# A nanobody against a CENP-V/GFA domain protein

The starting design is a nanobody modelled against a strand and neighbouring loops of a CENP-V/GFA domain-containing protein from Halieaceae.

Target: MSIRGQCRCGNLQLDWHCVDLSCTPRACQCDYCREHGTTWVSKSATRVEVRVHRPALHNVVRQGSGSADFHECAHCGQVLLVTATIDGVVYGALNAALLDNPAAPPARALDYAGQDAADKLARWQQNWCYPVCFAG

Starting nanobody: QVQLVESGGGLVQPGGSLRLSCVDSRSIFRYYTRNWYRQAPGKERELVAALVGIDLAYYADSVKGRFTISRDNAKNTVYLQMRDLKPEDTAVYYCNLISGRFGEDSPWGQGTQVTVSS

The predicted pose of the binder on its target:
């Protein structure tokens, strides 16, 4: 059982191997997330497989403290997921608006302004999906 | 402002190796995908390899296992290591980068010619 997601043009696609359809998306207030209007959902220890059909148009942008990679499609402009590599493991959070999950609860706003980089990394290890795997 | 310069091409025998270089004078390439394309005479330009972020690499099926894309950020350089070269690899090779945040891809350079013949 997996939840599927993709950017608008279908270039970036993912399968989220999660059976819990009720995970609550979170609206991050950082500059990048405010600019893109994204909400993020994750569940610890759930695998994510990402497929990229046009790798030349798969872009990665770093924002804030520079700790996380935002995976954008350069064709349609959408960001599908964010990842961070911590101790050799790729963790990720998924753009809830791009997932095929009609049972998803409404997003909740979160404010992590003022957290340092170490606090962010610890929270990501505890809450984000892993492992995230990329295939072309 | 983005200026990418390709080098390292040449004439080689089948089975040979070459390493292509792409130098980015602006030093912004660590955050944007770097691509190698090739174009043989009379053919459309095709993607050969893409390096996304630090270490995520994609390859065309025709070059998997033979070509390796890599980067050296200290030198603002992206490499394409080509091994076990075949006559069908003969083409002009181009690099480029994509920056959706700046609204433009880099312009195509002159490229570097790779010729594989006995």
């Amino acid at each position: 059982m997996s939840i599927r997601g993709q950017c608008r043009c279908g270039n970036l696609q993912l399968d989220w191997h999660c059976v819990d359809l009720s995970c609550t998306p979170r609206a991050c207030q950082c500059d990048y997330c405010r600019e893109h209007g994204t909400t993020w959902v994750s569940k610890s220890a759930t695998r994510v497989e990402v497929r990229v059909h046009r790798p030349a148009l798969h872009n990665v942008v770093r924002q804030g403290s520079g700790s996380a990679d935002f995976h954008e499609c350069a064709h349609c402009g959408q960001v599908l997921l964010v990842t961070a590599t911590i101790d050799g493991v790729v963790y990720g959070a998924l753009n809830a608006a791009l997932l095929d999950n009609p049972a998803a609860p409404p997003a909740r706003a979160l404010d992590y302004a003022g957290q340092d980089a170490a606090d962010k990394l610890a929270r990501w290890q505890q809450n984000w999906c892993y492992p995230v795997c990329f295939a072309g | 402002q983005v200026q990418l310069v390709e080098s390292g091409g040449g004439l080689v025998q089948p089975g040979g190796s070459l390493r292509l270089s792409c130098v980015d004078s602006r030093s912004i390439f660590r955050y944007y995908t770097r691509n190698w394309y090739r174009q043989a005479p009379g053919k459309e330009r095709e993607l050969v390899a893409a390096l996304v972020g630090i270490d995520l690499a994609y390859y065309a099926d025709s070059v998997k296992g033979r070509f390796t894309i890599s980067r050296d950020n200290a030198k603002n350089t992206v490499y394409l290591q080509m091994r076990d070269l075949k006559p069908e690899d003969t083409a002009v090779y181009y690099c480029n980068l994509i920056s959706g945040r700046f609204g433009e891809d880099s312009p195509w350079g002159q490229g570097t010619q790779v010729t594989v013949s006995s």

Numbering is sequential along each chain. The binder's Thr33, in CDR1, hydrogen-bonds to target His58 and Asn59. Its framework Leu47 covers target Pro55 and Ala56, while CDR2 extends to target Phe134 and Gly136. All structures and outcomes here are computed, not measured.

## T33N, I54D and G103P

Binder Thr33 bonds to the target strand, Ile54 grazes target Arg62, and Gly103 has no steady partner. With all three replaced, the modelled interface improves, and this candidate becomes the running best.

Asn33 hydrogen-bonds to the backbone of target His58 and Val60, Asp54 forms a salt bridge with target Arg62, and Pro103 stays clear. The polar pairings plausibly help, though no edit is isolated.

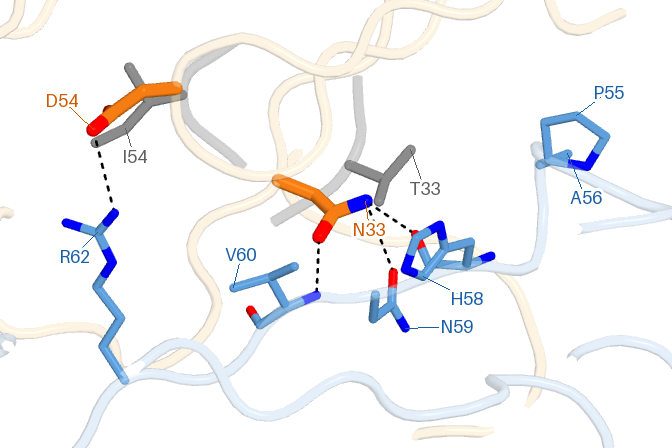
T33N and I54D near target His58, Val60 and Arg62, with old side chains gray, new ones orange and target residues blue. In every panel, a dashed line is a polar contact in that particular model; only those that persist from model to model count as bonds in the text.

## N33K, D54E and S99F

Binder Asn33 and Asp54 hold those new pairings, while Ser99 brushes target Asn59 and Ala74. The candidate ranks far worse, with no reliable pose. Longer side chains may overshoot the short polar links.

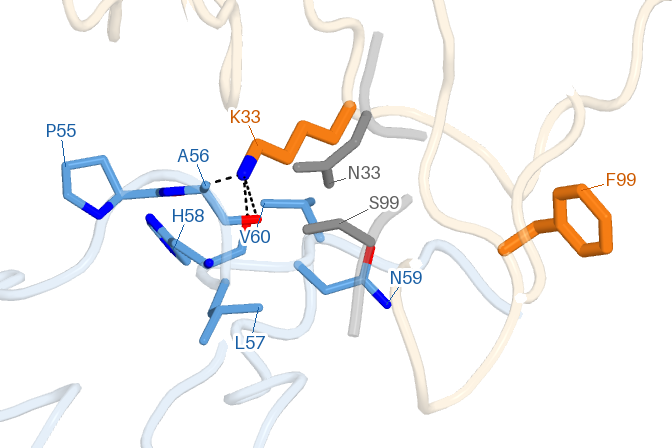
N33K and S99F beside target Pro55 through Val60.

## L56Q and R101K

Binder Leu56 rests on target Phe134, and Arg101 lies against target His75, bonding to its backbone. Predicted binding is much weaker, and the placement becomes uncertain. Glutamine may suit the aromatic ring poorly, or lysine may not reproduce arginine's flat, hydrogen-bonding tip.

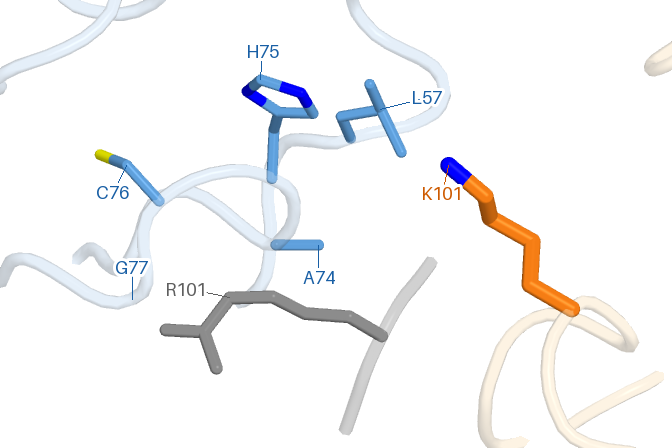
R101K overlaid on the earlier pose, near target Ala74 through Gly77.

## D54E, L56D and I98V

Binder Asp54 pairs with target Arg62, Leu56 meets target Phe134, and Ile98 contacts target Asn59. The set is predicted to be strongly deleterious and yields no dependable complex. A charge against the phenyl ring is one plausible cost.

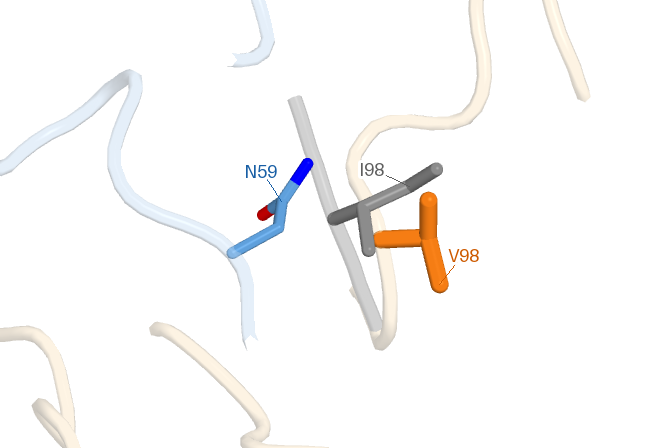
I98V overlaid on the earlier pose, beside target Asn59.

## A50E and Y58M

Binder Ala50 lacks a steady contact, while Tyr58 covers target Val52 and Pro55 and hydrogen-bonds to target His58. The modelled interface deteriorates sharply, leaving no trustworthy arrangement. Methionine lacks the ring and hydroxyl, and glutamate may bring charge too near a nonpolar patch.

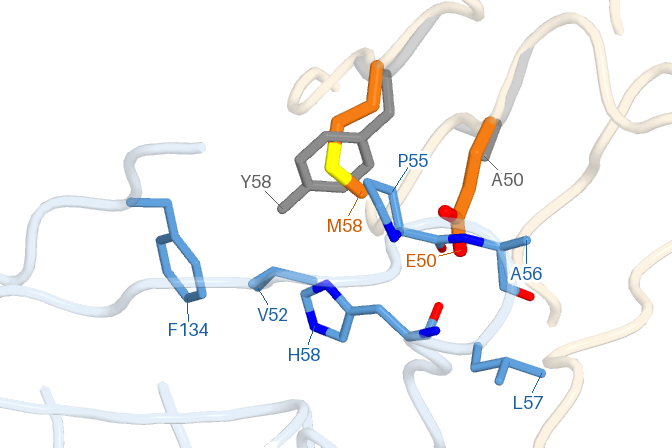
A50E and Y58M overlaid on the earlier pose, near target Val52, Pro55 and His58.

## Y32Q, L56V and I98S

Binder Tyr32 packs and hydrogen-bonds with target Val60 and Arg62; Leu56 and Ile98 touch target Phe134 and Asn59, respectively. Together the edits are predicted to weaken binding greatly, and no clear pose emerges. Each shrinks a side chain, probably sacrificing packing.

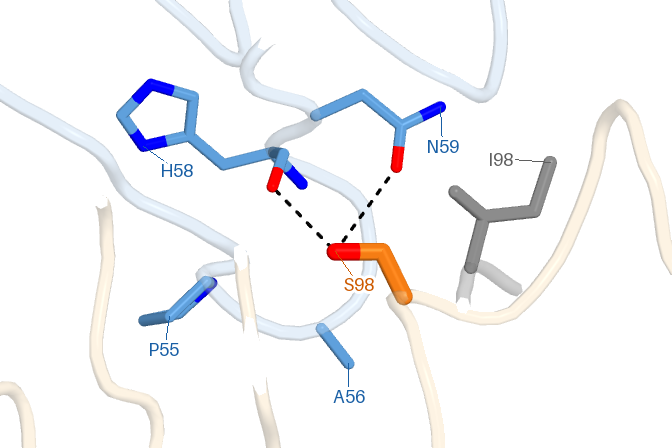
I98S near target Pro55, Ala56, His58 and Asn59.

## F29S

Binder Phe29, in CDR1, makes no lasting contact with the target. Predicted binding is stronger with serine, and the edit joins the running best.

Ser29 makes none either. Binder Asn35 gains a hydrogen bond to target Ala56's backbone and Ala50 settles on target Pro55, while Asn33 loses its bond to target Val60. The effect appears indirect, perhaps through loop shape.

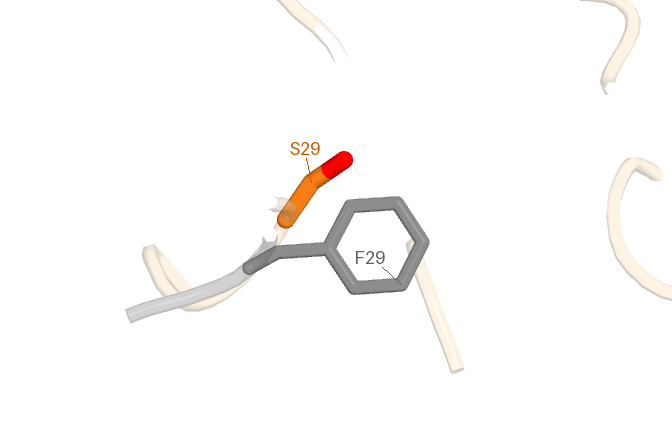
F29S, with no target residue close enough to draw.

## R30F, V52S and Y58M

Binder Arg30 shares a backbone hydrogen bond with target Arg62. Binder Val52 contacts target His58 and Val60, and Tyr58 spans target Val52, Pro55 and Gly136. This candidate ranks much worse and cannot be placed reliably. Thinner CDR2 packing may be responsible.

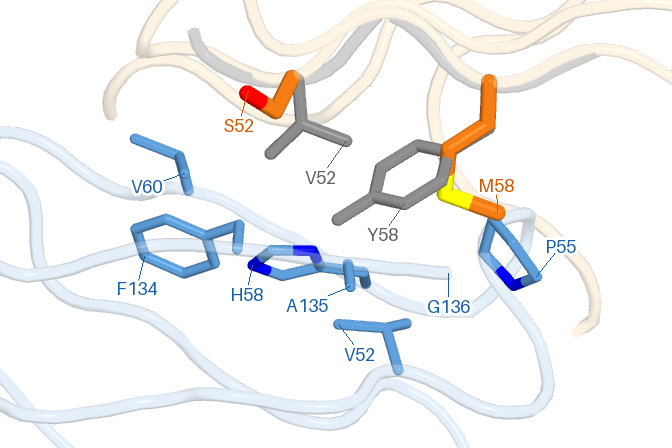
V52S and Y58M overlaid on the earlier pose, near target Pro55, His58 and Val60.

## Y31F, Y58G and I98F

Binder Tyr31 lies on target Asn59 and Val61, Tyr58 on the patch around target Pro55, and Ile98 on target Leu57, with a backbone bond to target Asn59. Predicted binding is far weaker, with the pose unresolved. Glycine could leave a hollow, and phenylalanine at 98 could crowd the strand.

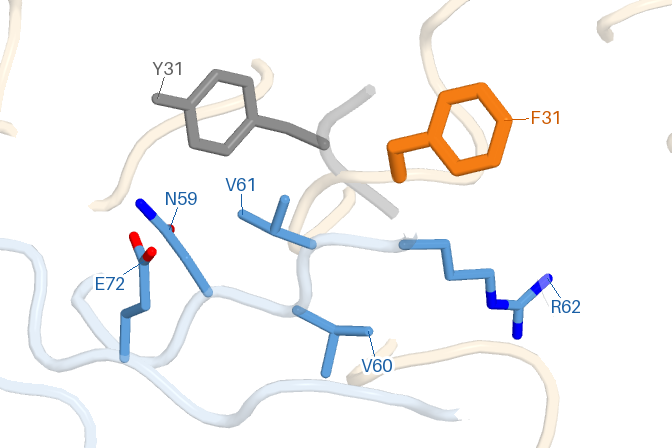
Y31F overlaid on the earlier pose, near target Asn59 through Arg62.

## Y31F

This edit alone removes the hydroxyl from binder Tyr31, which touches target Asn59 and Val61. The modelled interface deteriorates markedly.

Phe31 keeps only target Val61. Binder Arg30 loses its backbone bond to target Arg62 and Tyr32 its packing on target Val60, although Ile98 gains target Ala56. The hydroxyl may help seat CDR1, but the contacts do not show how.

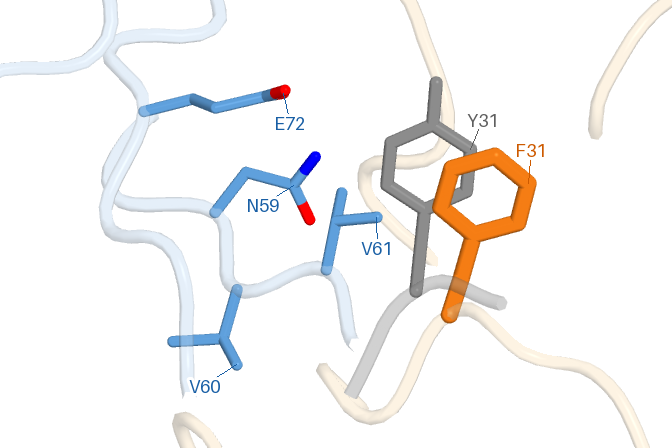
Y31F beside target Asn59, Val60, Val61 and Glu72.

## Y31N, G53S and Y58N

Binder Tyr31 and Tyr58 lie against target Val61 and Pro55, among others, while Gly53 skims target Val60 and Arg62. The combination is predicted to be highly deleterious, producing no credible pose. Asparagine is polar like tyrosine's tip but probably cannot replace its broad ring.

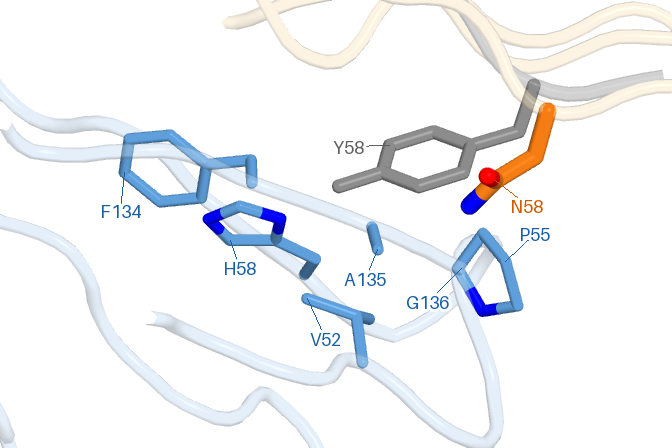
Y58N overlaid on the earlier pose, near target Val52, Pro55 and His58.

## V52N and G100L

Binder Val52 sits against target His58 and Val60, and Gly100 lightly touches target Asn59 and Ala74. The pair ranks far worse, without a settled binding mode. Lost nonpolar packing or added bulk in CDR3 could explain it.

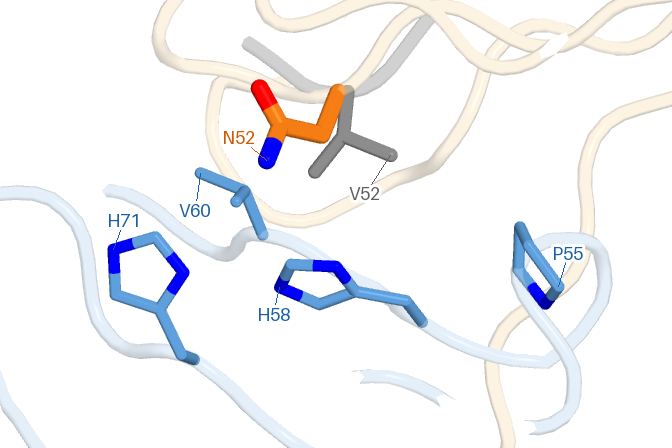
V52N overlaid on the earlier pose, near target His58 and Val60.

## S99I and E104P

In CDR3, binder Ser99 only brushes target Asn59 and Ala74, and Glu104 has no steady partner. The modelled interface improves greatly, making this the running best.

Ile99 has no persistent contact and Pro104 merely grazes target Ala74. However, binder Gly100 gains a backbone bond to target Asn59, Arg101 reaches target Val61, and Asn33 bonds to target Pro55's backbone. CDR1 gives up some contacts along target Val60 through Arg62. Both new residues restrict backbone motion, so they may shape CDR3 for its neighbours to engage.

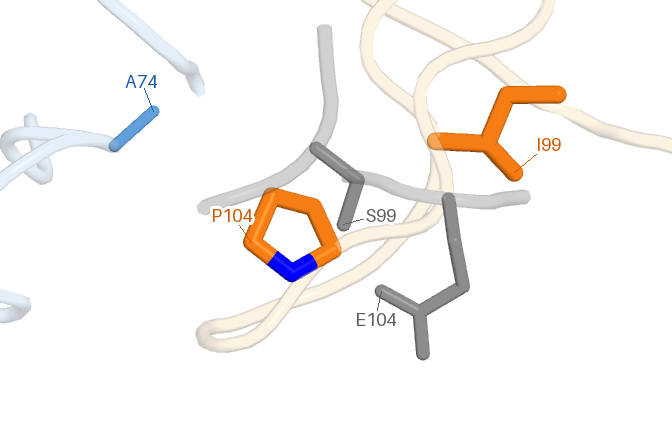
S99I and E104P near target Ala74, with the old binder overlaid on the new pose.

## L56Y and G100R

Binder Leu56 contacts target Phe134, and Gly100's backbone bonds to target Asn59. These edits are predicted to weaken binding severely, and the orientation becomes doubtful. Either larger side chain may not fit.

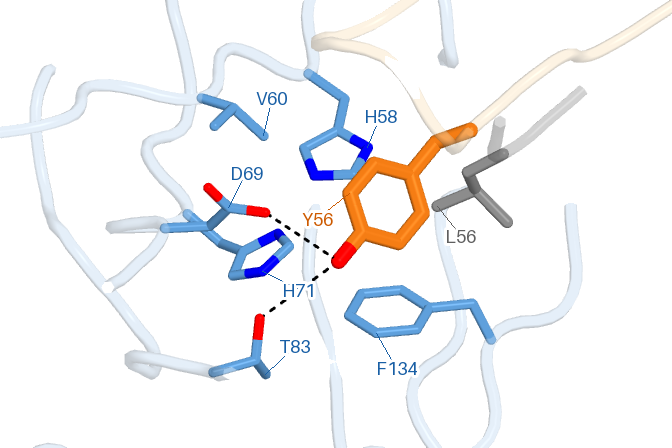
L56Y near target His58, Val60, His71 and Phe134.

## G53S, F102Y and P104I

Binder Gly53 skims target Val60 and Arg62, and Pro104 grazes target Ala74. Binder Phe102 lies along target Ala74 through Gly77, its backbone bonded to target Glu72. The candidate ranks worse.

Ser53 touches only lightly and Ile104 has no steady contact. Tyr102 shifts to target Leu57 and His75, with a backbone bond to target Ala74. Despite extra CDR2 packing, binder Gly100 and Asn33 lose their bonds to target Asn59 and Pro55, respectively. The added hydroxyl or missing proline may reposition CDR3.

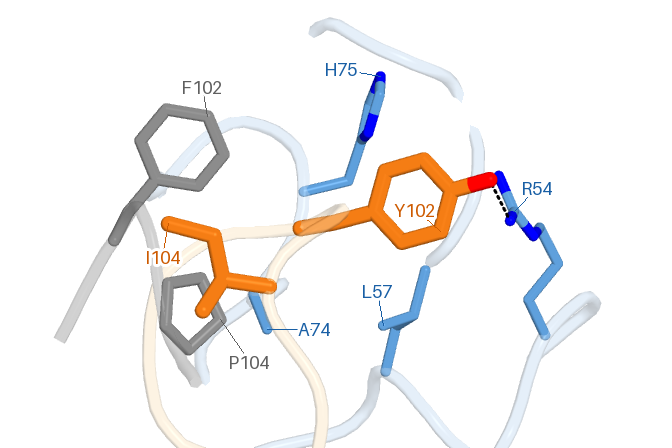
F102Y and P104I near target Leu57, Ala74 and His75, with the old binder overlaid on the new pose.

## What this target wants

The overall best carries F29S, T33N, I54D, S99I, G103P and E104P. It ranks far better than the start, with a confidently predicted interface.

Final nanobody: QVQLVESGGGLVQPGGSLRLSCVDSRSISRYYNRNWYRQAPGKERELVAALVGDDLAYYADSVKGRFTISRDNAKNTVYLQMRDLKPEDTAVYYCNLIIGRFPPDSPWGQGTQVTVSS

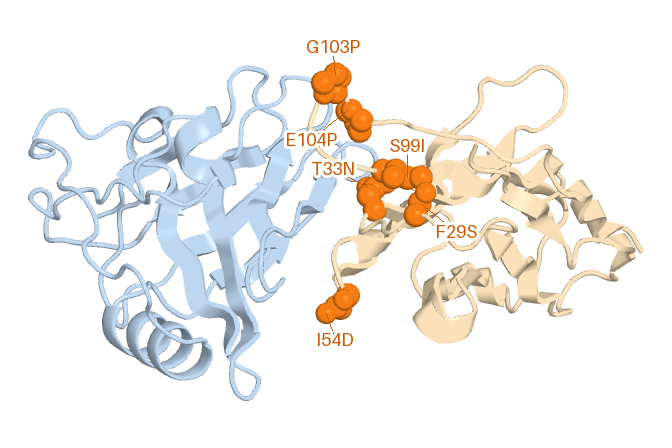
The final complex, with the target pale blue, the binder pale orange and changed side chains as orange spheres.

The predictions favor compact polar groups facing the exposed target backbone between Pro55 and His58, supplied by binder Asn33 and Asn35. They also favor complementary charges: binder Asp54 opposite target Arg62, and Arg101 opposite target Glu35.

Nonpolar and aromatic side chains carry the packing. Binder Leu47, Ala50 and Tyr58 surround target Pro55, while Val52 meets target His58, Leu56 target Phe134, and Tyr32 target Val60 and Arg62. In CDR3, Ile98 covers target Leu57 and Phe102 the loop around target His75, apparently supported by Gly100, Ile99 and the prolines.

The predictions disfavor removing binder Tyr31's hydroxyl, replacing Val52, Leu56, Tyr58 or Ile98, lengthening Asp54, and enlarging Gly100. Only the Tyr31 warning rests on an isolated edit; the others come from combinations.